# A nanobody against Geobacillus GK1571, mutation by mutation

The starting design was a 119-residue nanobody (VHH) modelled against a largely helical surface of GK1571, a UPF0346 protein from Geobacillus. Every structure and binding outcome described here was predicted by computation, and none was measured.

Target sequence: MAKSFYRYLLRFRHGHQEDPVVRFANGAYEDHSFPKGSTDYEELSGYLELNGDYLESMVVFDELWEQFLHEA

Starting nanobody: EVQLLESGGGLVQPGGSLRLSCAASGRDVLFPGMAWFRQAPGKERELVSEIRLVGPPTYADSVKGRFTISRDNSKNTLYLQMNSLKPEDTAVYYCNAEFRRRGVTTEYWGQGTLVTVSS

The predicted pose of the binder on its target:
């Protein structure tokens, strides 16, 4: 099956807005510049450091990245 | 400097309930994983329950259906609701928190809170 972190992330859009995972998913969905096809941790990490106002903390990205890797 | 402080332990009769709390302090840190462990006298420390930012909580078979883990991220606090307590649940309960960035994991432990289940 093809892997896509962006598609994996969008699965979490539904839930409490207070949940940092839900906020990340919805923020990325609204972010037209999000690198949707990227499979590169450093590229995604670098993008979010500079442009991820919707991401409460980089530890949220790291947790989802690890879970994404285990699902594939 | 992160510190974990457990509370809510005590003496309770079989069939009773307790609610444990673990407050994290020191820095504003979001933990991707938090857990409760317990250690009875003369036994190895065992995982009781874990909750992560992603996925459902997990439980040891011996506590499923009786214990409920939860967390309040706004207060950086972990909880364990313990119902239908048995003498076998007697142990020191420890809070554990995981911090992970860029593949490097650091674990933090509390000092423990004693739960005694006895008539």
């Amino acid at each position: 099956m093809a892997k896509s972190f962006y598609r994996y992330l969008l699965r979490f859009r539904h839930g409490h807005q207070e949940d940092p995972v839900v906020r990340f998913a919805n923020g990325a969905y609204e972010d037209h510049s999000f690198p949707k096809g990227s499979t590169d941790y450093e590229e995604l990490s670098g993008y979010l450091e500079l442009n991820g106002d919707y991401l409460e903390s980089m530890v949220v990205f790291d947790e989802l990245w690890e879970q994404f890797l285990h699902e594939a | 400097e992160v510190q974990l402080l457990e509370s809510g332990g005590g003496l309770v009769q079989p069939g009773g309930s307790l609610r444990l709390s673990c407050a994290a302090s020191g820095r504003d840190v979001l933990f991707p994983g938090m857990a409760w462990f317990r250690q009875a006298p003369g036994k190895e420390r065992e995982l009781v329950s874990e909750i992560r930012l992603v996925g459902p909580p997990t439980y040891a078979d011996s506590v499923k259906g009786r214990f409920t883990i939860s967390r309040d991220n706004s207060k950086n606090t972990l909880y364990l609701q313990m119902n239908s307590l048995k003498p076998e649940d007697t142990a020191v309960y420890y809070c554990n928190a995981e911090f992970r960035r860029r593949g490097v994991t650091t674990e933090y432990w509390g000092q423990g809170t004693l739960v005694t289940v006895s008539s």

Numbering runs sequentially along each chain and follows no antibody scheme.

All three binding loops, the CDRs, touched the target. In CDR1, Leu30 rested against target Pro20, and Pro32 against target Glu63. In CDR2, Arg52 formed a salt bridge with that same glutamate, Leu53 met target Val60, and Val54 nestled against target Phe12, Leu64 and Gln67.

In CDR3, Phe99 covered target Val59 and Arg100 lay against target Glu66. Arg101 formed salt bridges with target Glu49 and Asp62, hydrogen-bonded to Tyr41, and leaned on Met58, Val59 and Asp62. Binder Arg102 lay along target Tyr41, paired with Glu42, hydrogen-bonded to Ser45 and made a backbone hydrogen bond with Asp62.

Each variant was built from, and compared with, the parent sequence, meaning the best design up to that point. Mutations always refer to the nanobody.

## 1. p.Leu30Tyr and p.Leu53Tyr

With p.Leu30Tyr and p.Leu53Tyr, predicted binding was weaker, and the starting design remained the parent sequence. The leucines had covered the nonpolar target residues Pro20 and Val60. Bulkier, hydroxyl-bearing rings may have fitted less well, but the variant could not be placed reliably enough to tell.

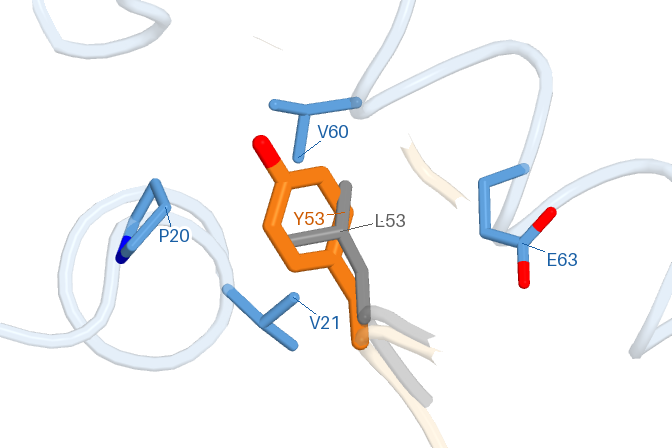
The p.Leu53Tyr site, with the old side chain in gray, the new one in orange, and target Pro20, Val21, Val60 and Glu63 in blue. Throughout, dashed lines are the polar contacts of just the one model drawn; the text goes by what most predictions agree on, which may be fewer bonds.

## 2. p.Leu30Trp and p.Arg102His

The calculation strongly disfavored p.Leu30Trp with p.Arg102His. Tryptophan is much larger than the leucine that had met target Pro20, while histidine lacks the reach and dependable charge that arginine had offered target Glu42. The new contacts were uncertain, and either change could have been responsible.

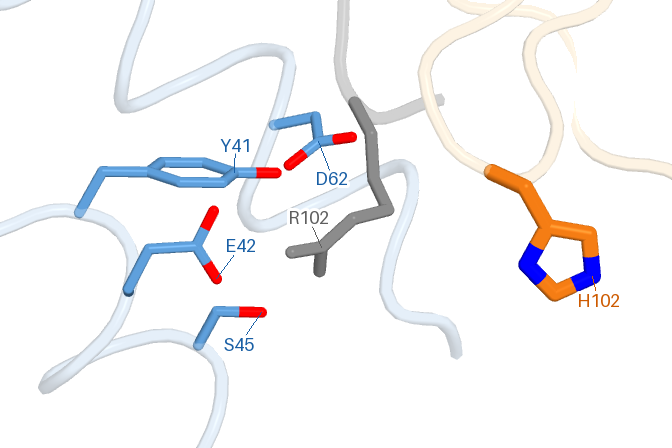
The p.Arg102His site near target Tyr41, Glu42, Ser45 and Asp62, with the variant overlaid on the parent's pose.

## 3. p.Arg52Ile and p.Phe99Ile

Combining p.Arg52Ile and p.Phe99Ile left the variant far behind in the prediction. Isoleucine cannot replace the salt bridge to target Glu63, and it offers target Val59 less surface than an aromatic ring. Both were plausible costs, although no dependable model of the complex emerged.

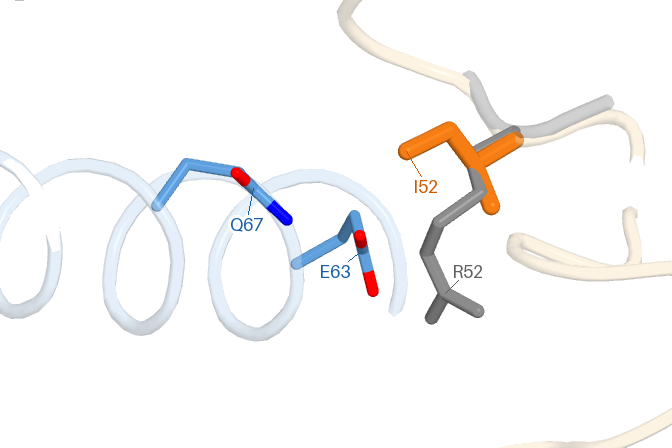
The p.Arg52Ile mutation beside target Glu63 and Gln67.

## 4. p.Leu53Ala and p.Arg102Lys

Predicted binding was much weaker after p.Leu53Ala and p.Arg102Lys. Alanine removed most of the side chain that had touched target Val60. Lysine kept the positive charge suited to target Glu42, though with fewer hydrogen-bonding options than arginine. Conserving charge was not enough to keep this pair in a well-defined position.

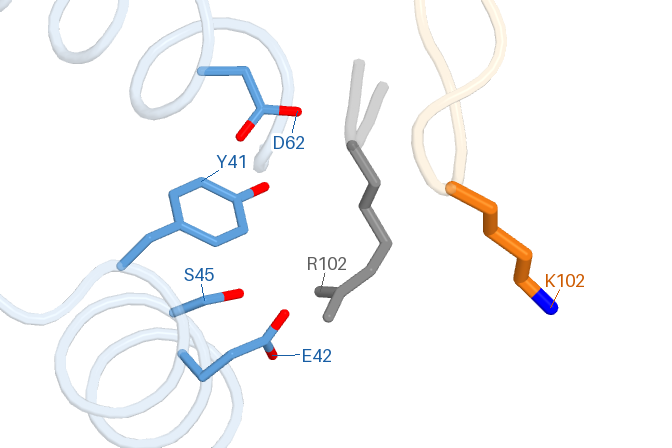
The p.Arg102Lys mutation, superimposed on the parent's pose, with target Tyr41, Glu42, Ser45 and Asp62.

## 5. p.Arg52Tyr and p.Leu53Trp

The neighboring mutations p.Arg52Tyr and p.Leu53Trp were heavily disfavored by the calculation. They removed the charge facing target Glu63 and enlarged the residue facing target Val60. Two adjacent aromatics might have crowded CDR2 against the helix, but their arrangement was unresolved.

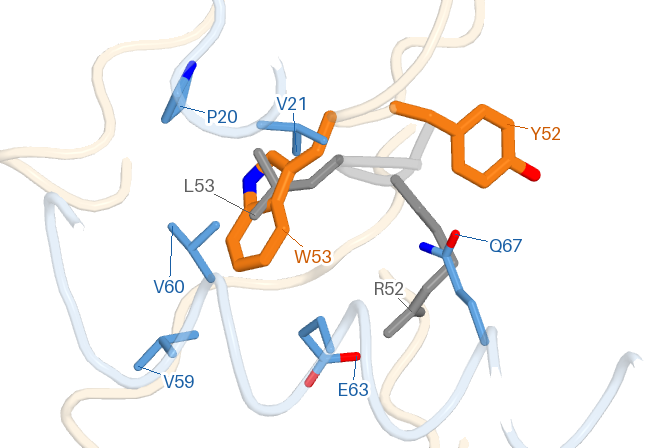
The p.Leu53Trp and p.Arg52Tyr mutations with target Pro20, Val21, Val59, Val60, Glu63 and Gln67.

## 6. p.Leu30Val and p.Val54Pro

The variant carrying p.Leu30Val and p.Val54Pro came out far behind in the prediction, with no trustworthy placement. Valine shortened the side chain that had reached target Pro20. Proline restricts the backbone and lacks an amide hydrogen, so it may have reshaped the loop beside target Phe12 and Leu64.

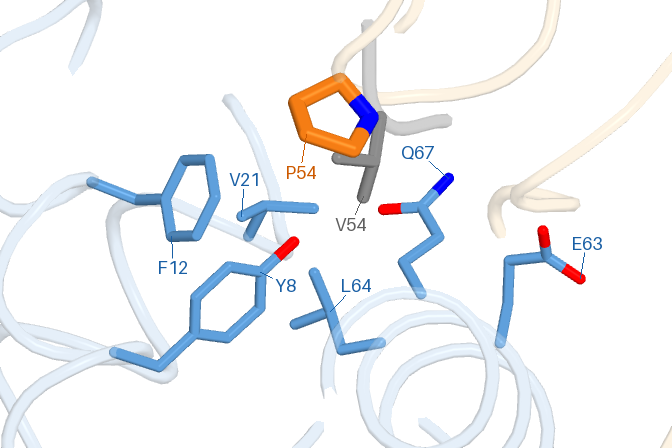
The p.Val54Pro mutation among target Tyr8, Phe12, Val21, Glu63, Leu64 and Gln67.

## 7. p.Leu53Met and p.Arg102Trp

Together, p.Leu53Met and p.Arg102Trp weakened predicted binding. Met53 kept the contact with target Val60 and added Glu63. Binder Val54, Asn73 and Ser74 also picked up target Val21, Pro20 and Glu18, respectively.

Trp102, however, found no consistent partner in place of arginine's polar network. Binder Arg101 also lost its hydrogen bond to target Tyr41 and its packing against Val59 and Asp62. The CDR3 losses apparently outweighed the gains, which shows why unmutated neighbors are worth checking.

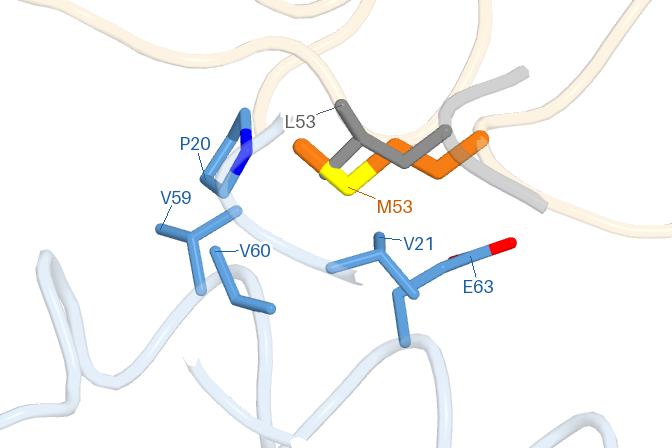
The p.Leu53Met mutation near target Pro20, Val21, Val59, Val60 and Glu63.

## 8. p.Pro32Asp and p.Val54Thr

Introducing p.Pro32Asp and p.Val54Thr made predicted binding far weaker. With the binding geometry uncertain, chemistry suggested two explanations. Aspartate may have been repelled by target Glu63, which proline had touched. Threonine resembles valine in shape but would bring a hydroxyl to the nonpolar patch at target Phe12 and Leu64.

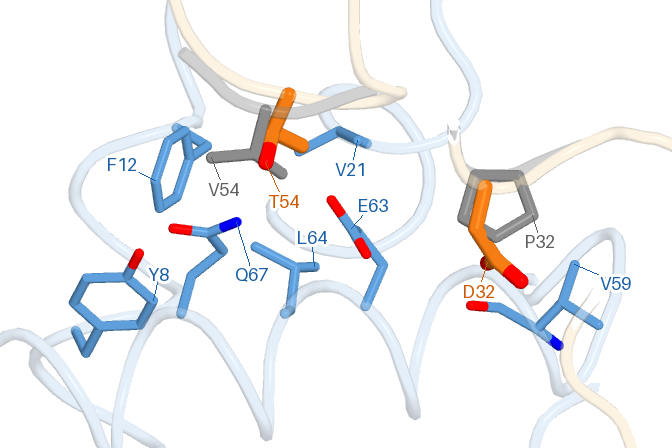
The p.Val54Thr and p.Pro32Asp mutations, overlaid on the parent's pose, with target residues including Phe12, Glu63 and Leu64.

## 9. p.Leu30Asp and p.Arg102Phe

The pair p.Leu30Asp and p.Arg102Phe was strongly disfavored by the calculation. An acid replaced the hydrophobic partner of target Pro20, and a neutral ring replaced the charged partner of target Glu42. Both shifted the nanobody's charge in the negative direction, perhaps a liability against this acidic surface, though the new contacts could not be established.

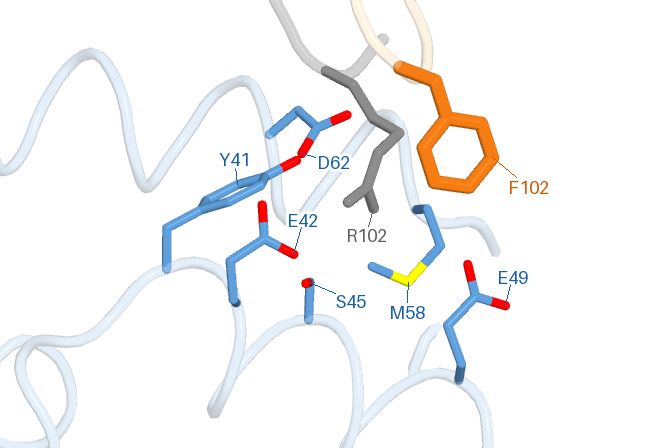
The p.Arg102Phe mutation with target Tyr41, Glu42, Ser45, Glu49, Met58 and Asp62.

## 10. p.Val54Met and p.Arg102Met

With p.Val54Met and p.Arg102Met, the nanobody came out behind in the prediction. Methionine is longer than the valine that had fitted against target Phe12 and Leu64, and it cannot reproduce arginine's salt bridge to target Glu42. The modelled complex was unreliable, and the two effects could not be separated.

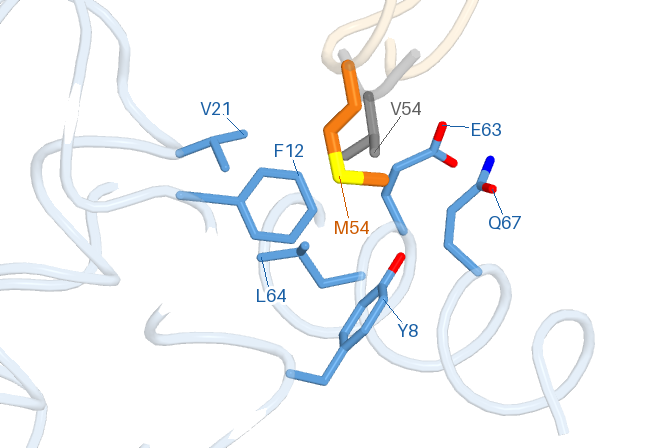
The p.Val54Met mutation beside target Tyr8, Phe12, Val21, Glu63, Leu64 and Gln67.

## 11. p.Leu30Lys and p.Phe99Leu

The calculation disfavored p.Leu30Lys with p.Phe99Leu. The original residues had covered target Pro20 and Val59. A charged lysine and a smaller leucine may have shielded those nonpolar groups from water less well, but the variant's position remained in doubt.

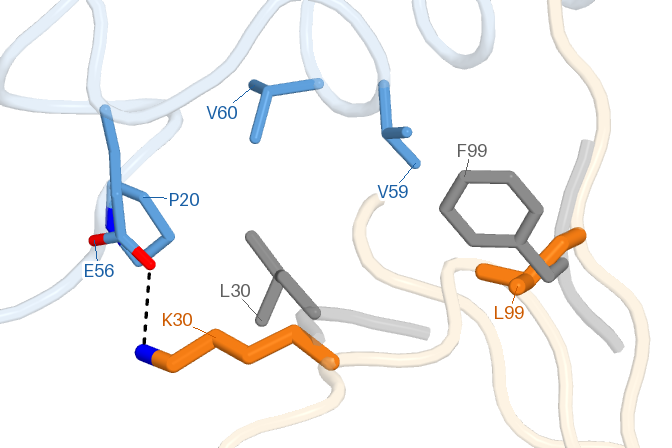
The p.Leu30Lys and p.Phe99Leu mutations near target Pro20, Glu56, Val59 and Val60.

## 12. p.Leu30Tyr and p.Arg52Leu

Much weaker predicted binding followed p.Leu30Tyr and p.Arg52Leu, and no convincing arrangement emerged. Tyrosine enlarged the partner of target Pro20, while leucine could not pair with target Glu63. Every replacement of binder Arg52 had accompanied a large setback, suggesting that its salt bridge mattered, although none was tested alone.

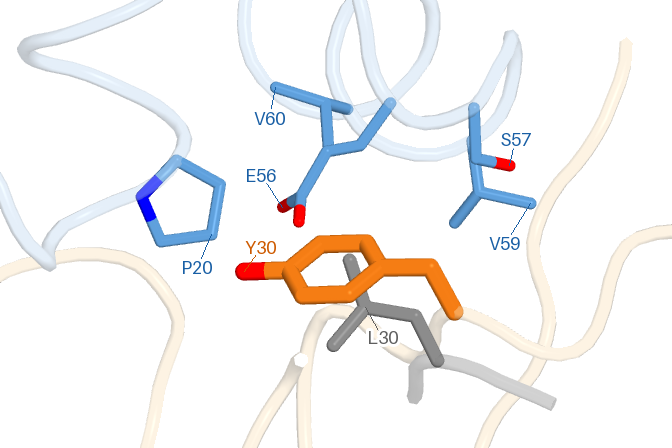
The p.Leu30Tyr mutation with target Pro20, Glu56, Ser57, Val59 and Val60.

## 13. p.Arg100Tyr and p.Arg102Tyr

The p.Arg100Tyr and p.Arg102Tyr variant fell behind in the prediction. The arginines had met target Glu66 and Glu42, respectively. Tyrosine can pack and hydrogen-bond, but losing two positive charges plausibly reduced the attraction to these acids. Where the rings settled was unclear.

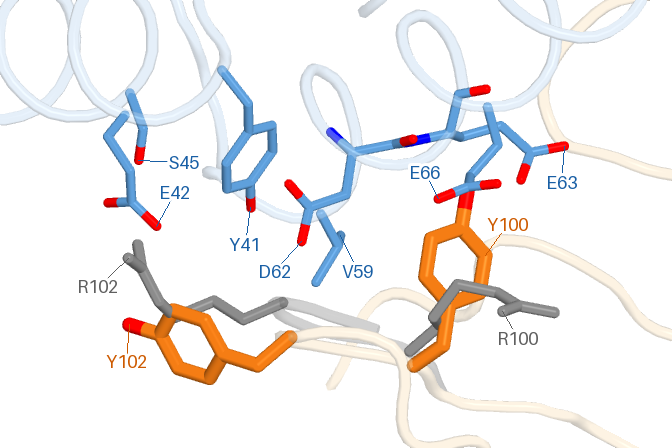
The p.Arg102Tyr and p.Arg100Tyr mutations, laid onto the parent's pose, with target residues including Tyr41, Glu42 and Glu66.

## 14. p.Pro32Arg and p.Arg102Pro

Pairing p.Pro32Arg with p.Arg102Pro was heavily disfavored by the calculation. Arg32 could in principle have complemented target Glu63, but no reliable structure supported that. Proline at binder position 102 gave up the side chain that had reached target Glu42 and Ser45, and may also have distorted CDR3.

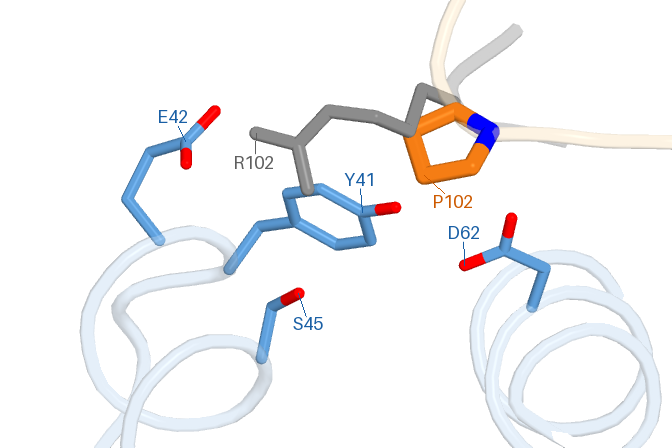
The p.Arg102Pro mutation, superimposed on the parent's pose, near target Tyr41, Glu42, Ser45 and Asp62.

## 15. p.Phe99Ile and p.Arg101Glu

Predicted binding weakened with p.Phe99Ile and p.Arg101Glu, so the starting design was still the parent sequence. Isoleucine removed the ring over target Val59, and glutamate reversed the charge that had bridged target Glu49 and Asp62. Repulsion was a reasonable inference, though the variant could not be positioned with confidence.

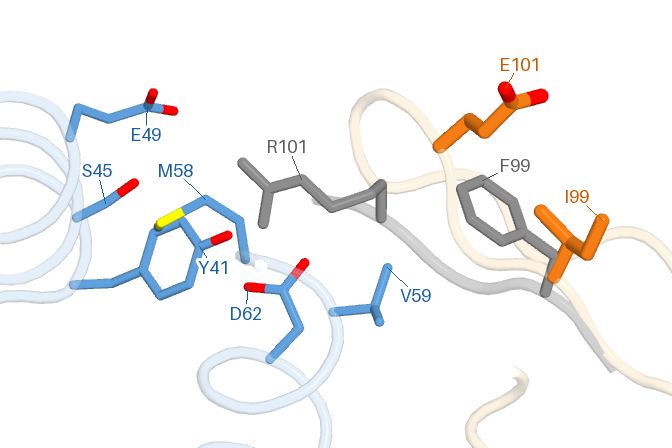
The p.Arg101Glu and p.Phe99Ile mutations, overlaid on the parent's pose, with target residues including Glu49, Val59 and Asp62.

## 16. p.Pro32Ser and p.Glu107Gln

The calculation favored p.Pro32Ser with p.Glu107Gln, and both entered the parent sequence. Ser32 only grazed target Glu63, where proline had packed, and binder position 107 had no consistent target partner before or after. Elsewhere, binder Asp28 gained a hydrogen bond to target Ser57 and contact with Val59, and binder Phe31 met target Pro20. Binder Arg102 lost its backbone hydrogen bond with target Asp62.

Removing proline may have let CDR1 settle differently, while removing a negative charge may have eased long-range repulsion. Neither mutation could be credited separately.

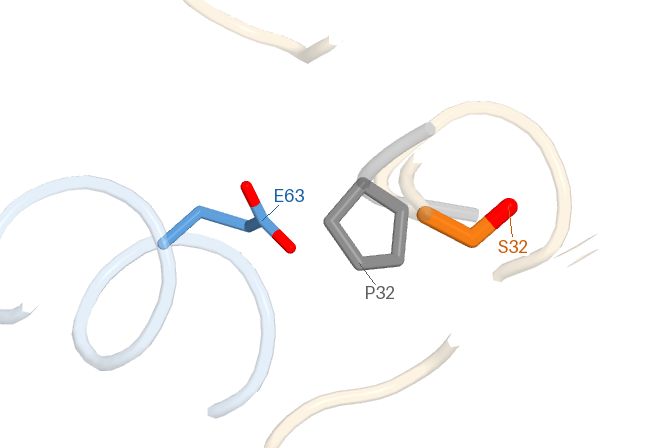
The p.Pro32Ser mutation beside target Glu63.

## 17. p.Val54Tyr and p.Arg102His

Against the new parent sequence, p.Val54Tyr and p.Arg102His came out far behind in the prediction and were dropped. In that parent, Val54 had touched target Phe12, Val21, Leu64 and Gln67. Tyrosine retained only Gln67, suggesting that the ring did not fit the hydrophobic patch. His102 preserved the packing and backbone hydrogen bond with target Tyr41, but lost arginine's salt bridges to Glu42 and Glu49 and its hydrogen bond to Ser45.

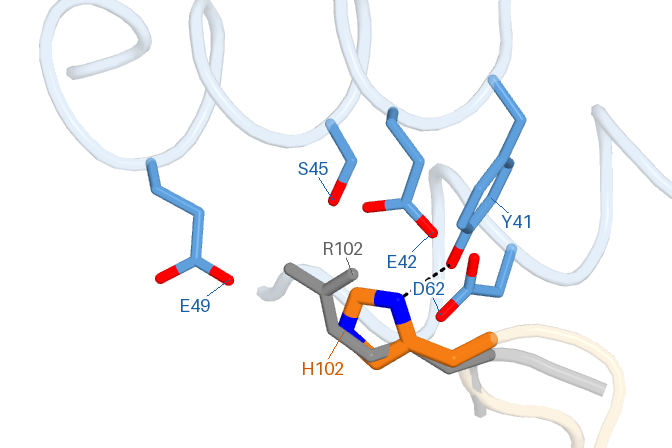
The p.Arg102His mutation with target Tyr41, Glu42, Ser45, Glu49 and Asp62.

## 18. p.Gly33Lys and p.Arg102Met

Predicted binding was stronger with p.Gly33Lys and p.Arg102Met, and both were kept. Lys33, like glycine, merely brushed target Glu63. Met102 retained the packing and backbone hydrogen bond with target Tyr41 while giving up the polar links to Glu42, Ser45 and Glu49.

Elsewhere, binder Arg52 gained contact with target Gln67, and binder Leu53 reached target Leu64 and formed a backbone hydrogen bond with Gln67. Packing was lost between binder Val54 and target Gln67, and between binder Arg101 and target Met58.

Histidine had kept the same Tyr41 contacts in variant 17, so these did not explain the gain. Lysine may have offset the lost charge or nudged CDR2, but its contribution was not isolated.

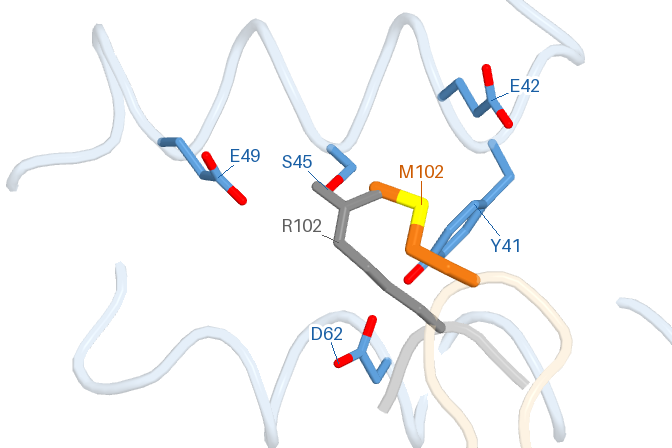
The p.Arg102Met mutation near target Tyr41, Glu42, Ser45, Glu49 and Asp62.

## The final design

Variant 18 was the best overall. It carried p.Pro32Ser, p.Gly33Lys, p.Arg102Met and p.Glu107Gln, had a confidently modelled interface, and came out far ahead of the starting design in the prediction.

Final nanobody: EVQLLESGGGLVQPGGSLRLSCAASGRDVLFSKMAWFRQAPGKERELVSEIRLVGPPTYADSVKGRFTISRDNSKNTLYLQMNSLKPEDTAVYYCNAEFRRMGVTTQYWGQGTLVTVSS

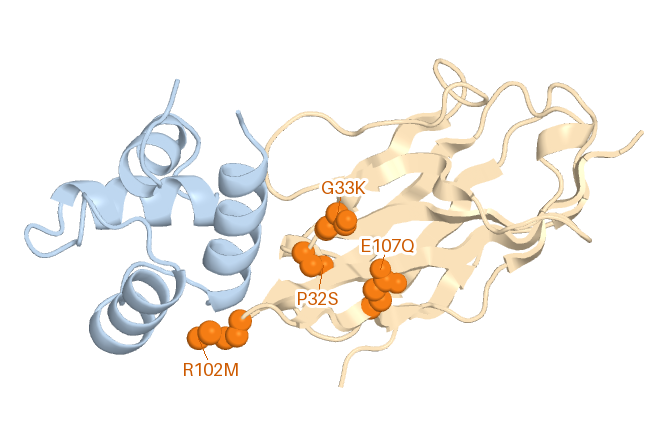
The whole final complex, with the target in pale blue, the nanobody in pale orange, and side chains that differ from the start as orange spheres.

## What this target wants from a binder

The predictions favored positive charges aimed at the target's helical acids. Binder Arg52 paired with target Glu63, binder Arg100 with target Glu66, and binder Arg101 with target Glu49 and Asp62.

They also favored moderately sized aliphatic side chains in CDR2, where Leu53 and Val54 together covered target Phe12, Val21, Val60 and Leu64. Aromatic rings at binder positions 31 and 99 met target Val59, with Phe31 also spanning target Pro20, Glu56, Ser57 and Val60. Binder Asp28 supplied a hydrogen bond to target Ser57. Binder position 102 could do without a charge, although methionine against target Tyr41 was favored in one combination and disfavored in another.

Because mutations came in pairs, the warnings are tentative. The predictions argued against removing binder Arg52 or Phe99, reversing the charge at 101, placing acids at 30 or 32, putting large aromatics in CDR2, or otherwise replacing Leu53 and Val54. They favored keeping that core while adjusting its edges, with serine at 32, lysine at 33 and a neutral side chain at 107.